Interviewer: An arginine on the target, a calcium-binding protein from Actinomycetes, meets both helices of our 66-residue minibinder.

The target sequence is: MTVSAFLDKKLNRRFRTYDLNGDGFVDKSDFDEVAHRVNEAFGLDATEPRAQMFRERLLEVWRTLAELADGDQDGRISLDEYKSAFADRILADREAFLANYRPLVDAIMDIADTGGDGRIGLEEHIRWYTSTMGISPAEATESFRRLDRDGNGFITRDEAAQAVVEYYFSDDPQAPGNWILGKID

The starting binder is: GGGGSSSSARQAALFKIRTSLAYLRELYEAFKKNAPNMSPEQRERIIRELREQLRDILRMLRRLRQ

Predicted starting complex, target first:
């Protein structure tokens, strides 16, 4: 139940990346906007299989969050509700978290890996982060450099999944996964 | 307190409604273009998604008027 100060900052950061207009609430429309931005950034038709799979996995995350967090059932989630829901699920069951989020990571990589070689480079990383989260190109570049653990210029699917796990489950301030959403304030 | 930030909250809600409408339009235009090449099952799935998106928008509009 209790979250560390560091995890609290990470959850604040994640919420702010979804709350695009800064009104203190996240709802399904924020997830609709992410899907729209991905389609535009990667030239996807909304009905093609990759776009539909990404949207499906993204909305599964939204529905799970809404079920757990929307106590007054008004269709939107405050920051405090968001943090309580995440902490309860994150602290309770790491394997269930992975089962829910790994399909989303895979759907992201299916879109972002434009070269088709199982990994993404700097350009695809910047395109993804600037289009979906409003993170500046400079911040996205720094994120990539931190996530590219061996400095080979690429991030693999397994490295991306590892980074997500680190973001939510590691208290190490030096973990590369701390950078999946840019610099934590 | 709801009263002091009502106008700002209304503008934020309108932004989110416009965002959801933009996605509905995108999906509808893509559906019109691609439907002849879809299987019946694909068409049914996209139509269901369009209906759900519209219902969600109507919920947001109703909440805005409260």
């Amino acid at each position: 139940m209790t979250v560390s100060a560091f995890l609290d900052k990470k959850l604040n950061r994640r919420f702010r990346t979804y709350d695009l207009n800064g009104d203190g609430f996240v709802d399904k429309s924020d997830f609709d906007e992410v899907a729209h931005r991905v389609n535009e950034a990667f030239g996807l038709d909304a009905t093609e299989p990759r776009a539909q799979m990404f949207r499906e996995r993204l909305l599964e995350v939204w529905r799970t969050l809404a079920e757990l967090a929307d106590g007054d059932q008004d269709g939107r989630i405050s920051l405090d509700e968001y943090k309580s829901a995440f902490a309860d699920r994150i602290l309770a069951d790491r394997e269930a978290f992975l089962a829910n989020y790994r399909p989303l990571v895979d759907a992201i990589m299916d879109i972002a890996d434009t070269g088709g070689d199982g990994r993404i480079g700097l350009e695809e990383h910047i395109r993804w982060y600037t289009s979906t989260m409003g993170i500046s190109p400079a911040e996205a570049t720094e994120s990539f450099r931190r996530l590219d653990r061996d400095g080979n210029g690429f991030i693999t699917r397994d490295e991306a999944a590892q980074a997500v796990v680190e973001y939510y489950f590691s208290d190490d301030p030096q973990a590369p996964g701390n950078w999946i959403l840019g610099k934590i304030d | 307190g709801g009263g002091g930030s009502s106008s700002s909250a209304r503008q934020a809600a309108l932004f989110k409604i416009r965002t959801s409408l933009a996605y509905l339009r995108e999906l509808y235009e893509a559906f019109k273009k691609n439907a002849p090449n879809m299987s019946p099952e694909q068409r049914e799935r996209i139509i269901r998604e369009l209906r759900e998106q519209l219902r969600d928008i109507l919920r947001m509009l109703r909440r805005l008027r409260q």

What surrounds that arginine?

Designer: Target Arg55 meets Tyr23 from the binder's first helix, and Glu49 and Gln53 from its second. Farther along, binder Lys16 pairs with target Asp23, Asp27 and Asp30. These structures and outcomes are all predictions, with no measurements behind them.

Interviewer: Does the F15Y, E26D variant bind less well than the start?

Designer: Yes, it is predicted to, so the start remains our baseline. In the first helix, Phe15 rests against target Asn21, and Glu26 hydrogen-bonds to target His36 and Asn39. The shorter aspartate may not reach, but the variant has no reliable placement to confirm that.

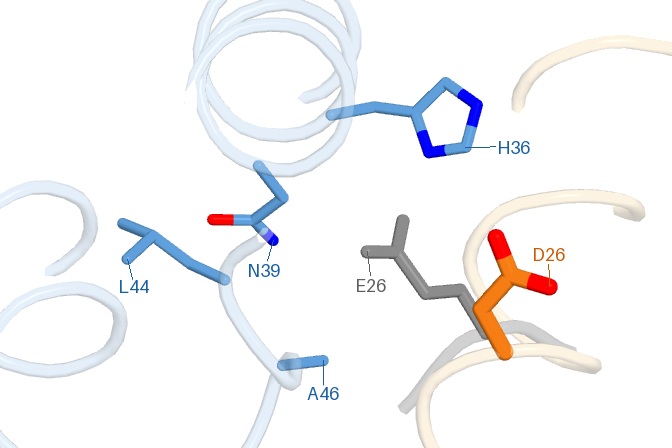
E26D, with the old side chain gray, the new one orange, and target His36, Asn39 and Ala46 blue. The close-ups each come from a single predicted structure, whose polar contacts are dashed; a bond that most other predictions lack is treated as absent in the text.

Interviewer: Are T19G and A30G likely to hurt the interaction?

Designer: No, they are expected to help, and both enter the baseline. First-helix Thr19 and Ala30 lie against target Glu33 and Thr47 respectively, which the glycines only graze. Glycine usually destabilizes helices, and these contacts don't explain the gain.

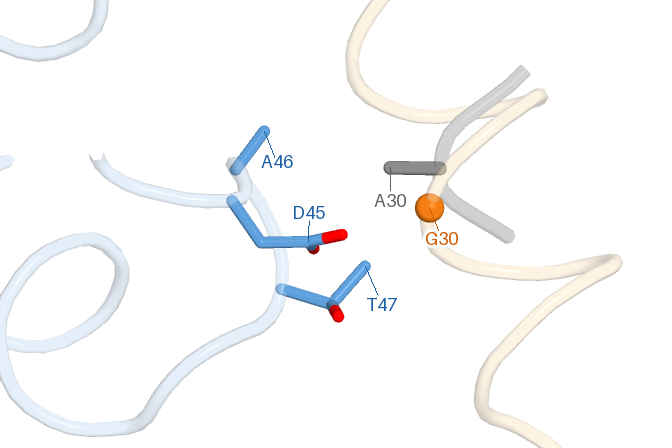
A30G beside target Asp45, Ala46 and Thr47.

Interviewer: Do I46V and R63L weaken the interaction?

Designer: Yes, the modelled interaction weakens. In the second helix, valine keeps Ile46's contact with target Thr47 but loses Gln52, while leucine cannot make Arg63's hydrogen bond to the target's Asp74 backbone. Either loss could matter.

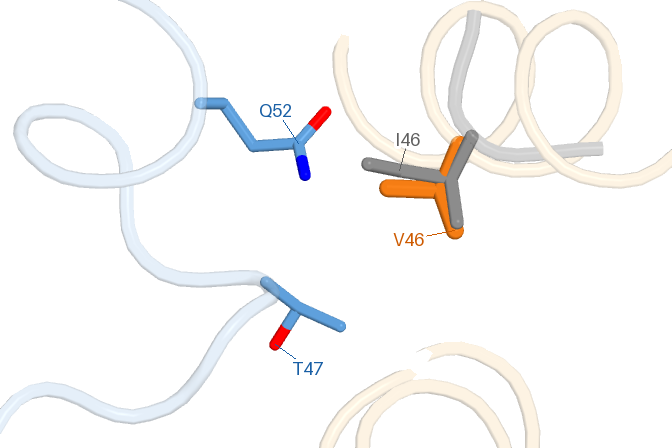
I46V with target Thr47 and Gln52.

Interviewer: What do K16A and R63Q do to binding?

Designer: They greatly weaken predicted binding, leaving the binder's position uncertain. Alanine removes the charge that Lys16 offers the target's aspartate cluster, plausibly the main cost, though Arg63's backbone hydrogen bond is also at stake.

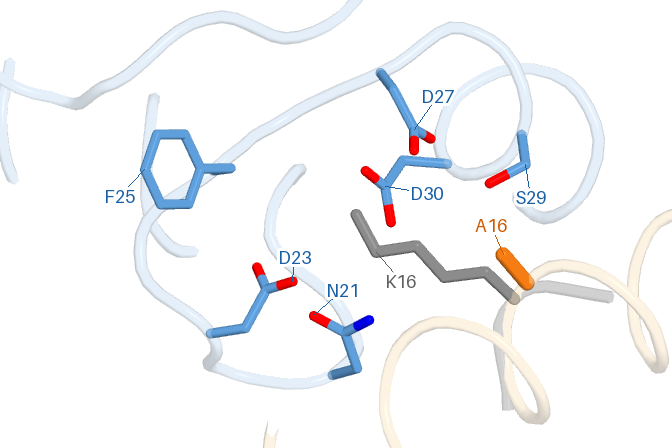
K16A among target Asp23, Phe25, Asp27 and Asp30.

Interviewer: Do S20H, E26D and I46V reduce affinity?

Designer: Yes, computed affinity drops sharply, and no dependable complex emerges. First-helix Ser20 hydrogen-bonds to target Asp32 in the baseline, and histidine may crowd that spot. The other substitutions both shorten side chains that reach the target, so blame can't be assigned.

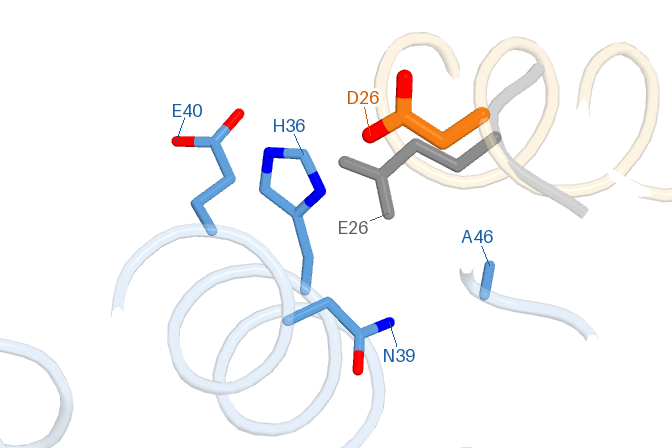
E26D near target His36, Asn39 and Glu40.

Interviewer: Would a variant with S20K, G30H and Q53H lose its grip?

Designer: Yes, its predicted grip loosens greatly, with no settled binding mode. It replaces Ser20 and also Gln53, which hydrogen-bonds to target Lys28, Asp32 and Arg55, and puts a ring where Gly30 skims target Asp45 and Thr47. Added bulk may be the trouble.

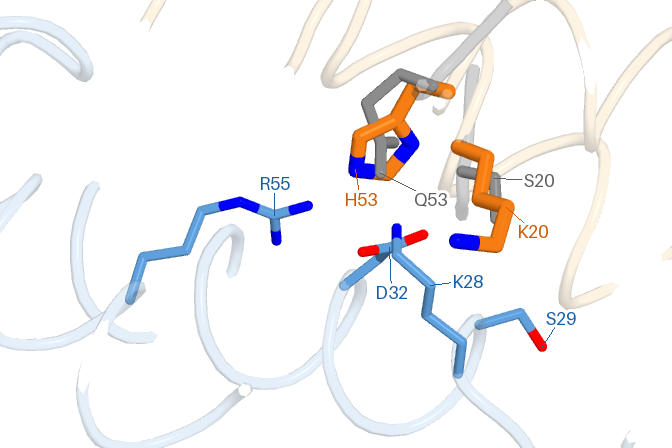
Q53H and S20K laid onto the earlier design's pose, with target Lys28, Ser29, Asp32 and Arg55.

Interviewer: Does the G30R, Q42L variant bind less well than the baseline?

Designer: Yes, far less well by prediction, and its contacts are unresolved. Arginine may not fit in Gly30's place, and leucine's side chain cannot hydrogen-bond to the target's Thr47 backbone, the partner of second-helix Gln42.

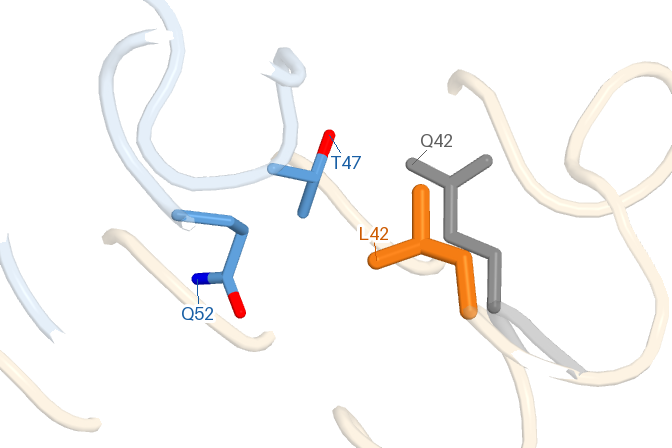
Q42L laid onto the earlier design's pose, near target Thr47 and Gln52.

Interviewer: Is pairing F15Q with Q42Y likely to hurt?

Designer: No, it is predicted to help, and both carry forward. Gln15 gives up most of Phe15's packing against target Leu20 and Asn21, while Tyr42 keeps the bond to the target's Thr47 backbone. Binder Arg45 newly engages target Gln52 and forms a salt bridge with Glu56, so the benefit may be indirect.

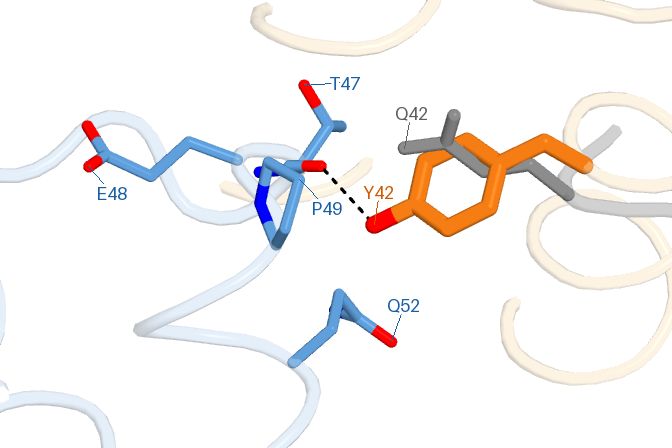
Q42Y with target Thr47, Glu48, Pro49 and Gln52.

Interviewer: Do A22S, R48E and Q53L weaken the interaction?

Designer: No, the modelled interaction tightens, making this the baseline. First-helix Ser22 gains contact with target His36, while binder position 48 has no steady partner before or after. Leu53 surrenders Gln53's hydrogen bonds, yet binder Tyr23 now nestles against target Asp32, Ala35 and His36. That packing may outweigh the losses.

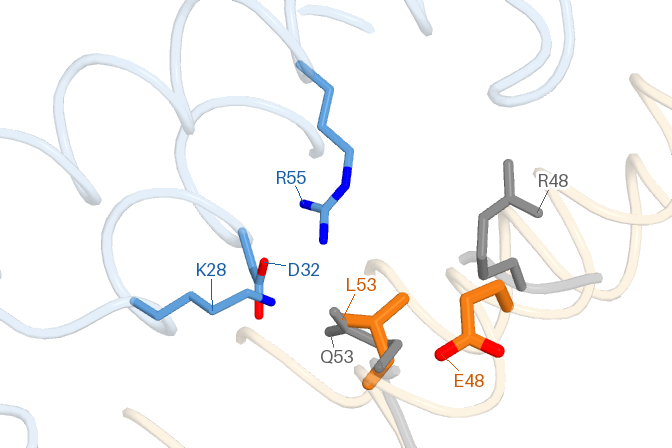
Q53L and R48E with target Lys28, Asp32 and Arg55.

Interviewer: What do F31L and E49R do to binding?

Designer: They weaken it severely in the prediction. Binder position 31 only brushes target Thr47 either way. Glu49's salt bridge with target Arg55, however, gives way to neighboring positive charges. That repulsion probably hurts, despite a new bridge to target Glu56.

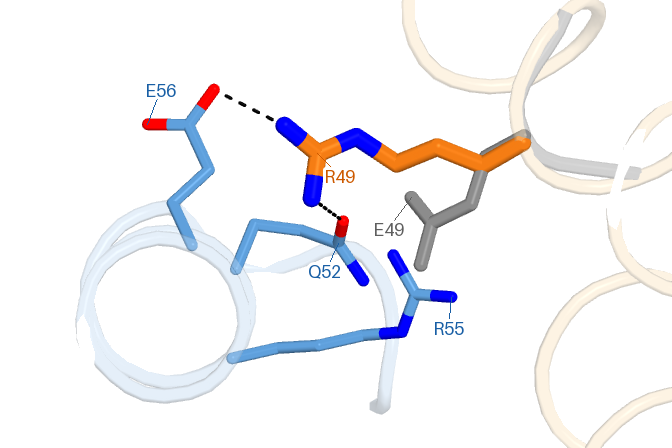
E49R beside target Gln52, Arg55 and Glu56.

Interviewer: Do S20N and M38T reduce affinity?

Designer: Yes, expected affinity falls a long way. Asn20 bonds to target Ser29 and Glu33 instead of Asp32, and Thr38, in the binder's loop, loses methionine's contact with target Thr47. Binder Lys16 also loses its bond to the target's Phe25 backbone, suggesting the disturbance spreads.

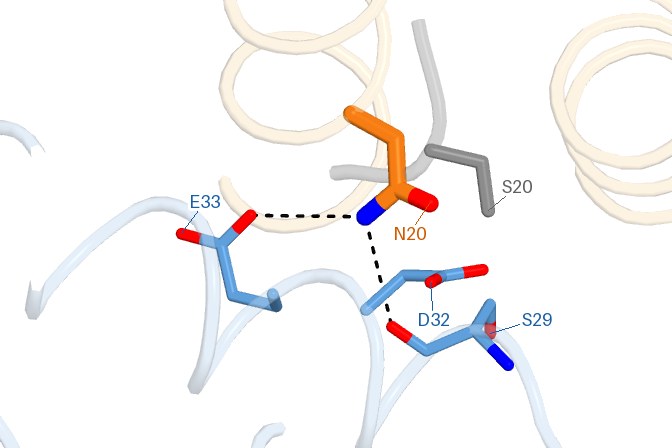
S20N with target Ser29, Asp32 and Glu33.

Interviewer: Would E26N with I46V loosen the grip?

Designer: Yes, the computed grip loosens. Asn26 trades Glu26's hydrogen bonds to target His36 and Asn39 for the Ala46 backbone, and Val46 again falls short of target Gln52. Both positions may need the longer side chain.

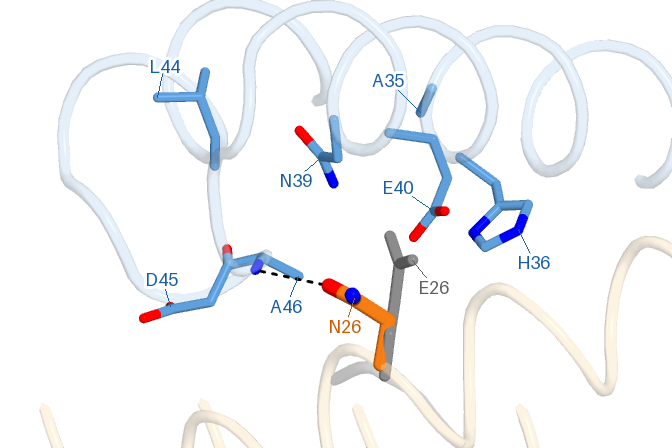
E26N amid target His36, Asn39, Glu40 and Ala46.

Interviewer: Does the Q11R, E49N variant bind less well?

Designer: No, it is predicted to bind better and becomes the baseline. First-helix position 11 has no lasting target contact either way. Asn49 gives up the salt bridge but hydrogen-bonds to target Gln52 and Arg55, while binder Glu52 gains a bridge to target Lys28. This may compensate for contacts lost by binder Lys16, Ser20 and Ser22.

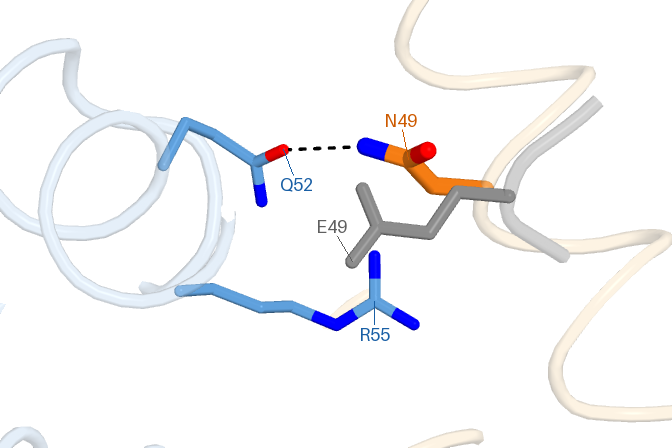
E49N beside target Gln52 and Arg55.

Interviewer: Are G19T, G30A and N34H likely to hurt?

Designer: Yes, they are expected to. Thr19 and Ala30 recover their original packing, but first-helix His34 keeps only Asn34's hydrogen bond to target Asp45, losing Thr47. The result fits the earlier preference for the glycines, though histidine could also be responsible.

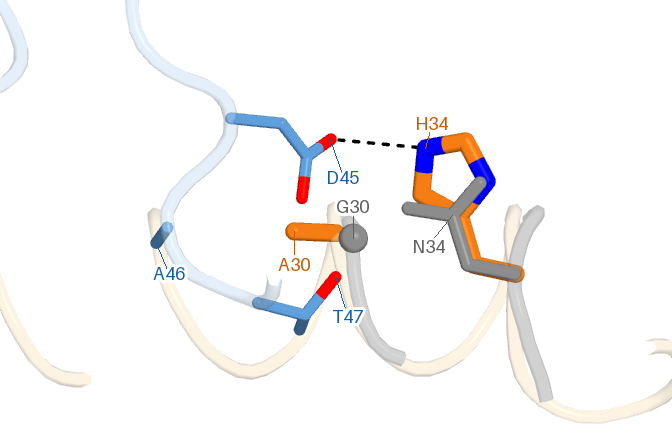
N34H and G30A along target Asp45, Ala46 and Thr47.

Interviewer: Do Y23D and M60L weaken the interaction?

Designer: Yes, drastically in the prediction, which offers no trustworthy arrangement. Aspartate removes Tyr23's broad aromatic surface and would bring negative charge near target Asp32. That seems costly, although second-helix Met60, which leans on target Ser29, changes too.

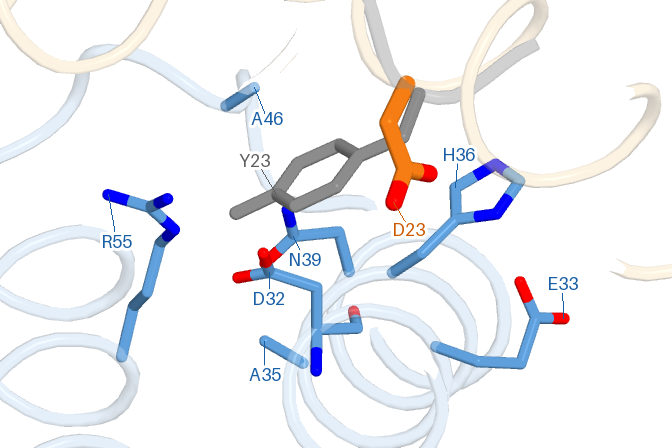
Y23D laid onto the earlier design's pose, with target Asp32, Ala35, His36 and Arg55.

Interviewer: What do R45F and D56N do to binding?

Designer: Modelled binding becomes much weaker. In the second helix, Phe45 contacts target Gln52, where Arg45 by now has no steady partner. But neutral Asn56 loses Asp56's salt bridge to target Lys28, and binder Glu52 loses its bridge there too. Leaving that lysine unpaired is a likely cost.

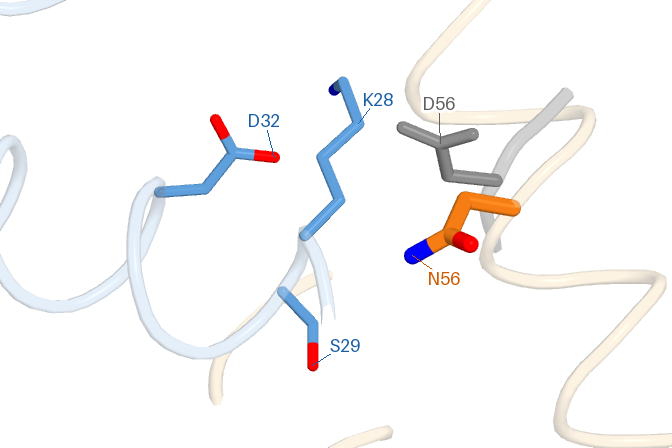
D56N near target Lys28, Ser29 and Asp32.

Interviewer: Do L53K and R59K reduce affinity?

Designer: Yes, predicted affinity falls steeply, and the binder can't be placed with confidence. Leu53 sits against target Asp32, which might welcome lysine, but target Lys28 and Arg55 could repel it. Binder Arg59 has no stable target contact, making position 53 the likelier cause.

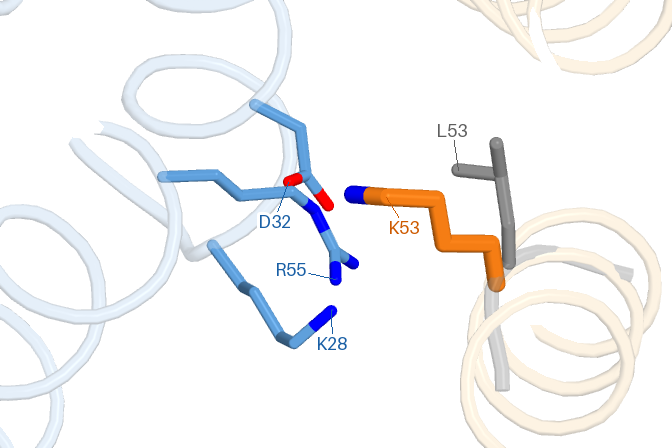
L53K laid onto the earlier design's pose, with target Lys28, Asp32 and Arg55.

Interviewer: Which design comes out best overall?

Designer: The one carrying Q11R, F15Q, T19G, A22S, A30G, Q42Y, R48E, E49N and Q53L. It is predicted to bind far better than the start, with a confidently modelled interface.

Its sequence is: GGGGSSSSARRAALQKIRGSLSYLRELYEGFKKNAPNMSPEYRERIIENLRELLRDILRMLRRLRQ

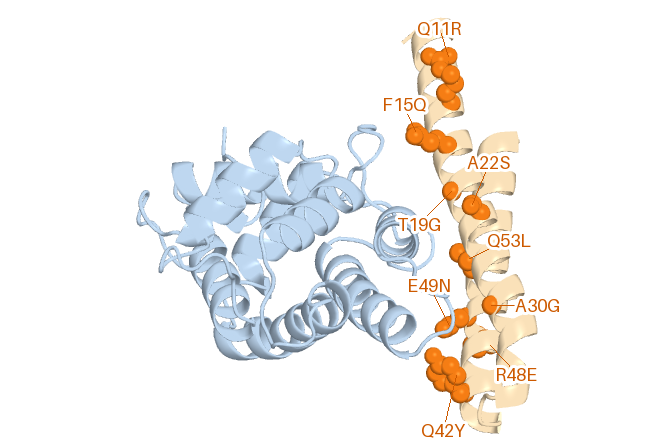
The final complex, target pale blue and binder pale orange, with side chains that differ from the start as orange spheres.

Interviewer: What does this target want from a binder?

Designer: Substitutions always come in groups here, so individual roles are inferred. On the first helix, the predictions favor positive Lys16 at the target's aspartate cluster, aromatic Tyr23 across target Asp32, Ala35, His36 and Arg55, and Glu26 long enough to reach target His36. Around target Thr47, they favor hydrogen bonds from binder Asn34 and Tyr42 and hydrophobic packing from Met38 and Ile46. Farther along the second helix, they favor polar Asn49, nonpolar Leu53, and acidic Glu52 and Asp56 facing target Lys28.

They disfavor shortening binder positions 26 and 46, enlarging 20 or 30, stripping the charge from 16 or 56 or the ring from 23, and placing positive charge at 49 or 53, close to target Arg55.